Substitutions in a nanobody against a Pedobacter enzyme

A tyrosine on a loop near the target's N-terminus marks the binding site, next to strands that carry aliphatic side chains, a lysine and a glutamate. The target is a catechol 2,3-dioxygenase-like lactoylglutathione lyase family enzyme from Pedobacter, and the binder is a 126-residue nanobody. All structures and outcomes here are a model's predictions, plausible but untested by experiment.

Target sequence: MNTDLKYKVLFVKSEETSVKFFINKLGFKMYQKIEINGKVYPLLQNENKDLMAFMENAGKDEVNVLNTDDCLRDYYLFKQRNIQTLGKPQYDHKGLTIGFNDPSGSRFMLLEERDYTDA

Starting nanobody: QVQLVESGGGLVQPGGSLRLSCAASGSSSRIGDAGWYRQAPGKQRELVAHISTGGSTYYADSVKGRFTISRDNAKNTVYLQMNSLKPEDTAVYYCNEAFWDELFRTFVRLNPDGSWGQGTQVTVSS

Folding the sequences together gives this model.
């Protein structure tokens, strides 16, 4: 392994707003900090030990895909926590999905991958 | 995160040599990918050499051919051999864990809030 640390970058409209939302509403934990090109970023860790950094991208409005092992459980937790989703869970060719926006207006999609060849 | 301690600096004449050492302070922590940074008076810190756990190396253009970075995994130590030293090499030298990030095409420094230690002073003068 050429690096000791694997993480995903989520491009968001406001780093501070998204980080607070993921910690306070989605239960992510501060794992550590890293420095890239002179700027320091917190790495957040979810319950599955996945690591994520949040970076502002004012010119891009792409959907950030987040993998989950149980999309329906997450949908229920979002309702419990009064987090509005973009409709109900939907099947697509890769699996079960649900969309949401965070308070900054950044767009996310939860994806529970499914292998449809075994159905 | 491993804590790193720099040593081996000193006063040397132009054309001279020094070997810097970067050792872990915790016996259970292994040094990962690591780099040597330097900061001259009034300048920003810059990466001068990097070595991965697999032994791949990088050198800044200003030191290529004069500096050699190496690691001794048995001693859990990273070294910087500095040859043909010039007055421009005068700086405080710091060792820090950092990894190459393909997305940003740069070296990413780990745990920046507490990672700059005392460093080791290298002074090259007549």
């Amino acid at each position: 392994m050429n690096t000791d640390l694997k993480y995903k970058v989520l491009f968001v409209k406001s780093e501070e707003t998204s980080v607070k939302f993921f910690i306070n509403k989605l239960g992510f934990k501060m794992y550590q900090k890293i420095e890239i090109n002179g700027k320091v970023y917190p790495l957040l860790q979810n319950e599955n030990k996945d690591l994520m950094a949040f970076m502002e991208n004012a010119g891009k409005d792409e959907v950030n895909v987040l993998n989950t092992d149980d999309c329906l459980r997450d949908y229920y937790l979002f309702k419990q926590r009064n987090i509005q989703t973009l409709g109900k869970p939907q099947y697509d060719h890769k699996g079960l999905t649900i969309g949401f926006n965070d308070p900054s207006g950044s767009r996310f999609m939860l994806l529970e991958e499914r292998d449809y060849t075994d159905a | 995160q491993v804590q790193l301690v720099e040593s081996g600096g000193g006063l040397v004449q132009p054309g001279g040599s020094l070997r810097l050492s970067c050792a872990a302070s915790g016996s259970s922590s292994r040094i990962g990918d690591a780099g040597w940074y330097r900061q001259a008076p009034g300048k920003q810190r810059e990466l001068v050499a990097h070595i991965s756990t697999g032994g791949s190396t990088y050198y800044a253009d200003s030191v290529k051919g004069r500096f050699t970075i190496s690691r001794d995994n048995a001693k859990n130590t990273v070294y910087l051999q500095m040859n043909s030293l010039k007055p421009e090499d005068t700086a405080v030298y710091y060792c820090n864990e950092a990894f190459w990030d393909e997305l940003f095409r740069t070296f990413v420094r780990l745990n920046p809030d507490g990672s700059w230690g005392q460093g080791t002073q290298v002074t090259v003068s007549s």

Numbering runs sequentially along each chain, not by an antibody scheme. The starting design, our first lead, meets the target through CDR3. Each mutant is made from the current lead and compared with it.

1. Following T106H, the target is predicted to be bound far worse than by the current lead. Binder T106 hydrogen-bonds to target N37, while the mutant cannot be placed reliably. A bulky imidazole probably cannot reproduce the short reach of the threonine hydroxyl. T106 stays.

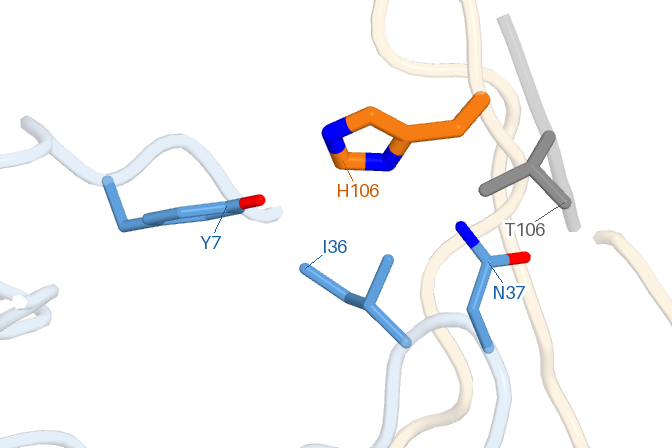
T106H beside target Y7, I36 and N37, with the old side chain gray, the new one orange and target residues blue. In every panel, a dashed line is a polar contact in that particular model; the text goes by what most predictions agree on, which may be fewer bonds.

2. Carrying R109S, the binder forms a weaker modelled interaction than the current lead does. R109 pairs backbones with target E35, packs against it and forms a salt bridge to it. The mutant's pose is uncertain, but serine seems too short to replace the side-chain contacts. R109 is kept.

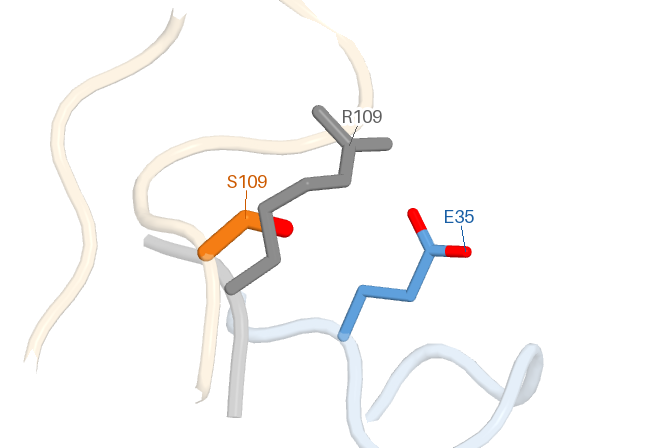
R109S with target E35.

3. The substitution is L110G, and the computed outcome is a large decline in binding. L110 only grazes target L5, Q32, K33 and I34, which hardly explains so large a loss, and the mutant has no dependable pose. Glycine may loosen the backbone between two binder residues that pair with the target strand. Leucine remains.

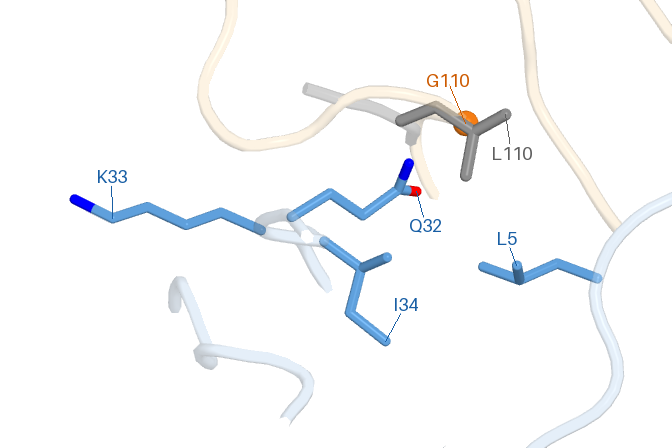
L110G overlaid on the earlier pose, with target L5, Q32, K33 and I34.

4. With P112E, the target is expected to be bound worse. P112 rests against target K33, I34, E35 and V40, whereas the mutant finds no clear placement. Losing the ring's packing and rigidity may be the cost, perhaps compounded by a negative charge near target E35. The current lead stands.

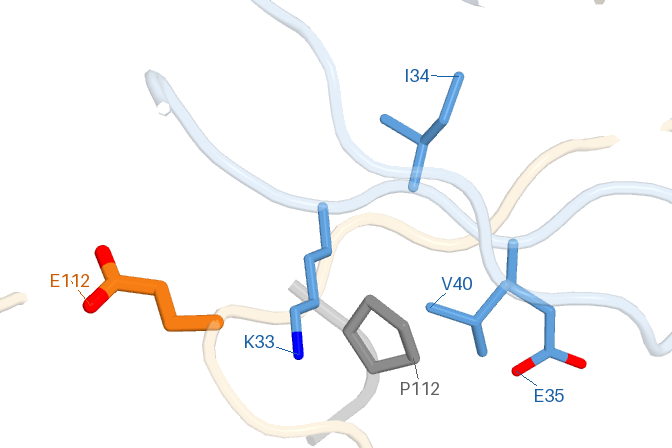
P112E overlaid on the earlier pose, with target K33, I34, E35 and V40.

5. The binder carrying F104I has a weaker predicted interaction with the target. The F104 ring lies on target I36 and M55, and the mutant's contacts cannot be assigned. Isoleucine is also hydrophobic, so this patch appears to prefer a larger, flatter side chain. F104 is retained.

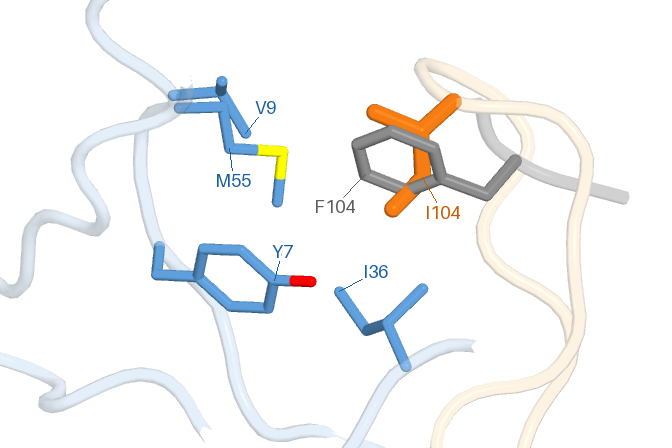
F104I among target Y7, V9, I36 and M55.

6. The change is F107G, and predicted binding falls sharply. F107 merely brushes target E35, and the mutant yields no trustworthy pose, so the contacts leave the loss unexplained. The ring may support the shape of CDR3, or glycine may make the loop too flexible. F107 stays.

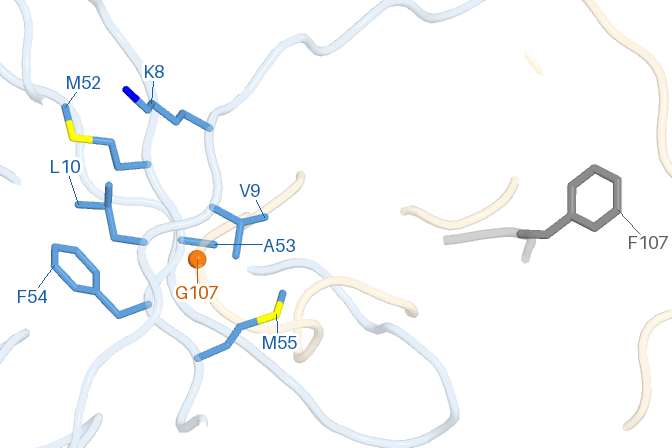
F107G overlaid on the earlier pose, with target K8 to L10 and M52 to M55.

7. After P112M, the target is modelled as bound worse than by the current lead. Proline's packing on target K33, I34, E35 and V40 again gives way to an uncertain pose. Since neutral methionine loses ground as glutamate does, the missing ring is a likelier cause than charge alone. Proline is kept.

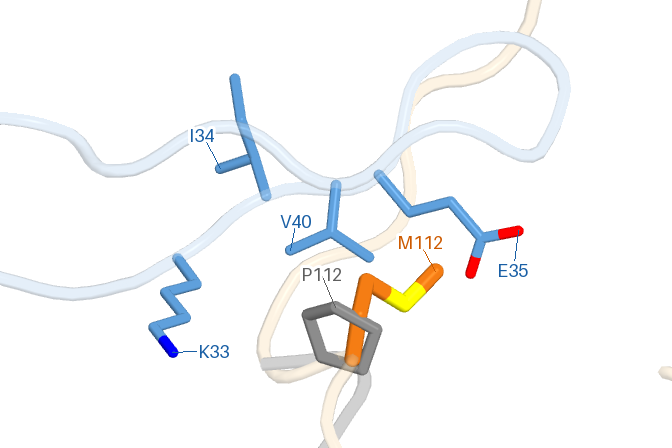
P112M with target K33, I34, E35 and V40.

8. Carrying N111V, the binder is predicted to interact more strongly with the target. N111 makes a backbone-to-backbone hydrogen bond with target K33. V111 keeps it, adds a backbone hydrogen bond to target Q32 and packs against K33, I34 and E35, while binder P112 gives up its packing on those same residues. Valine is β-branched and favors an extended backbone, which plausibly suits pairing along a strand. This mutant becomes the current lead.

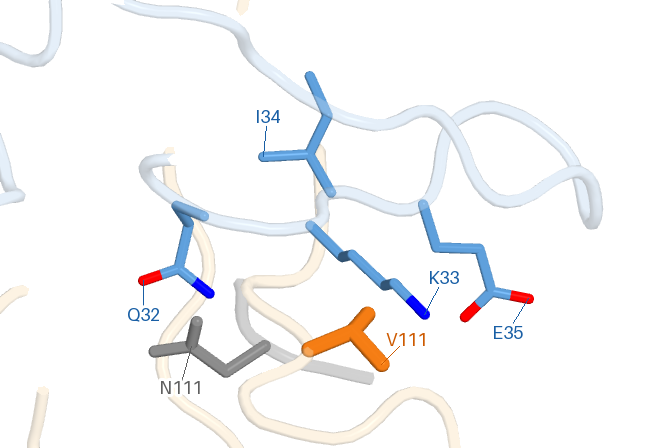
N111V alongside target Q32, K33, I34 and E35.

9. The substitution is F99M, and the modelled result is a steep decline in binding. F99 sits against target L5 and Y7, whereas M99 contacts T3, D4 and L5. Binder D101 gains packing on target Y7, but binder F104 loses target V9, V111 loses target E35, and E102 comes close to the like-charged target D4. The ring may hold the whole loop in position. F99 remains.

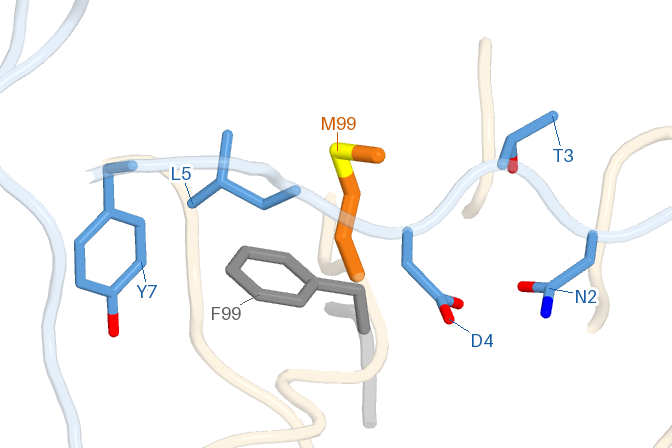
F99M with target N2, T3, D4, L5 and Y7.

10. Following P112I, the target is expected to be bound about as well as by the current lead. Proline and isoleucine alike only skim target Q32, and binder V111 gains contact with target V40. Position 112 may matter less now that V111 does the packing, although isoleucine is untested in the starting design. The substitution is not carried forward.

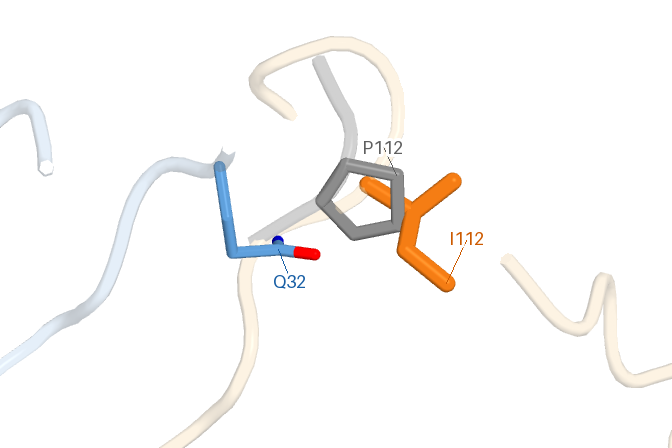
P112I with target Q32.

11. With R109Y, the binder's computed interaction roughly matches that of the current lead. Y109 keeps the backbone pairing and packing with target E35 but loses the salt bridge. Meanwhile binder W116 gains a hydrogen bond to E35, and V111 reaches target V40. The charge seems dispensable when a large side chain preserves the packing, though the new contacts may be compensating. R109 stays.

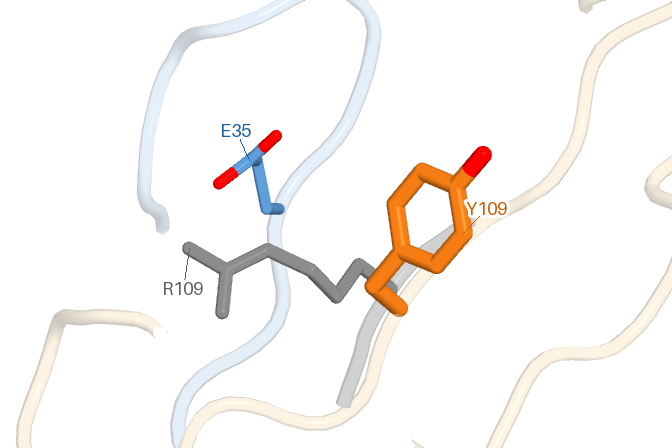
R109Y with target E35.

12. The binder receives D101M, and predicted binding drops a long way. D101 hydrogen-bonds to target Y7, while the mutant has no well-defined pose. A carboxylate is a good acceptor and methionine's sulfur a poor one, so this bond is probably an anchor. Aspartate is retained.

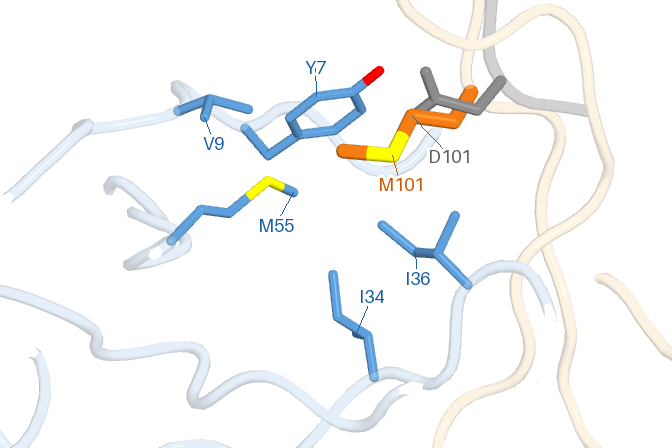
D101M with target Y7, V9, I34, I36 and M55.

13. After R105G, the target is predicted to be bound about as well as before. Neither arginine nor glycine makes a lasting contact with the target, which is consistent with a side chain that contributes little. The current lead is unchanged.

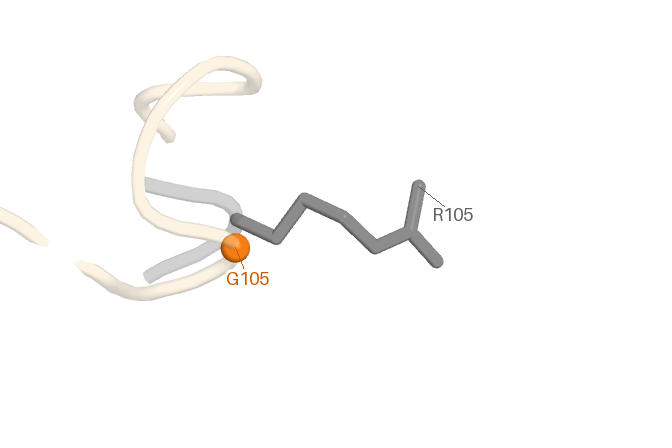
R105G, with no target residue near enough to draw.

14. Carrying F107Y, the binder forms a modelled interaction on a par with the current lead's. Either ring makes only glancing contact with target E35. Set beside the glycine mutant, this suggests that an aromatic residue here serves the loop's own structure and has room for a hydroxyl. F107 is kept.

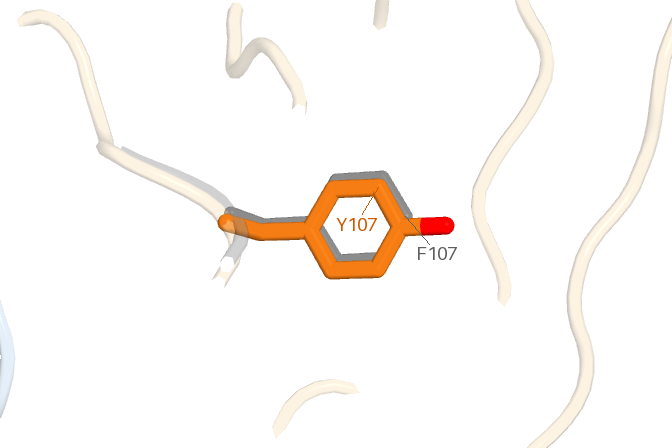
F107Y, with no target residue within drawing distance.

15. The change is T106D, and the expected outcome is a decline in binding. In the current lead, T106 lightly touches target I36 and N37, while D106 brushes only N37. Such faint contacts explain little. As histidine also fares poorly, the position may prefer a small, neutral, β-branched residue. T106 remains.

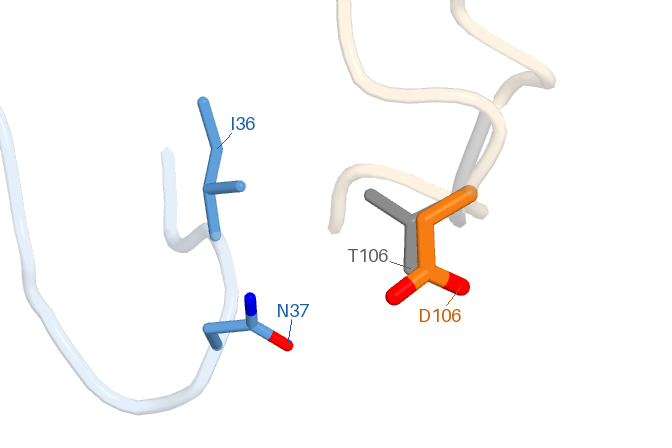
T106D beside target I36 and N37.

16. Following L103R, the target is predicted to be bound better than by the current lead. L103 now scarcely reaches target V9, whereas R103 packs against target Y7 and hydrogen-bonds to its backbone. Binder T106 also gains packing on target N37. Arginine's long chain can lie along the tyrosine while its guanidinium donates a hydrogen bond, which likely accounts for the gain. This mutant becomes the current lead.

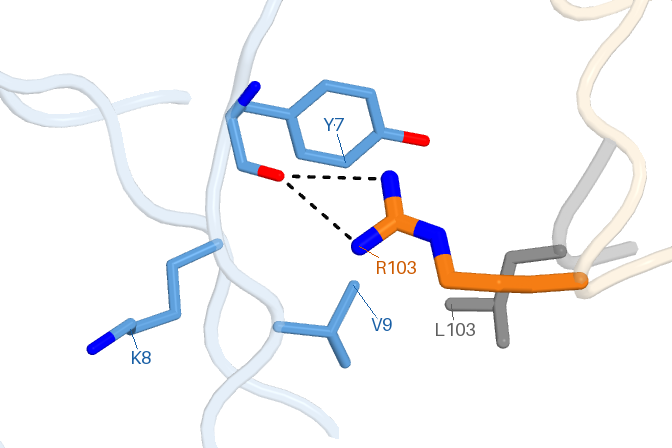
L103R with target Y7, K8 and V9.

The best design overall carries N111V and L103R. Its predicted binding is far better than that of the starting design, and its interface is modelled with moderate confidence.

Final nanobody: QVQLVESGGGLVQPGGSLRLSCAASGSSSRIGDAGWYRQAPGKQRELVAHISTGGSTYYADSVKGRFTISRDNAKNTVYLQMNSLKPEDTAVYYCNEAFWDERFRTFVRLVPDGSWGQGTQVTVSS

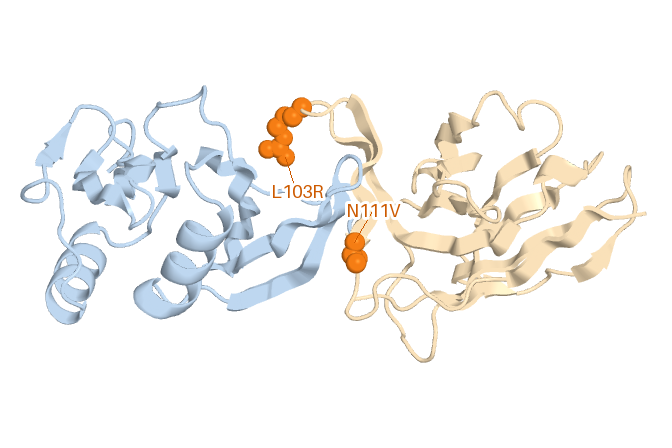
The whole final complex, with the target pale blue, the binder pale orange and the side chains from L103R and N111V as orange spheres.

The predictions favor a CDR3 that holds both target Y7 and the strand from Q32 to I36. Around Y7, they favor an aromatic ring at binder position 99, a hydrogen-bond acceptor such as aspartate at 101, and a long donor such as arginine at 103. Along the strand, they favor backbone pairing through binder positions 109 and 111, with a large side chain at 109, charged or not, and valine at 111. Binder F104 and V108 cover the hydrophobic surface of target V9, I34, I36 and M55, and threonine at 106 suits the spot beside target N37.

The substitutions to avoid, on these predictions, are glycine at binder position 107 or 110, loss of the ring at 99 or 104, methionine at 101, and histidine or aspartate at 106. Proline at 112 is best kept while it supplies the packing on the strand. Position 105 tolerates glycine and, with V111 present, 112 tolerates isoleucine, but sparse contact alone does not make a residue safe to replace.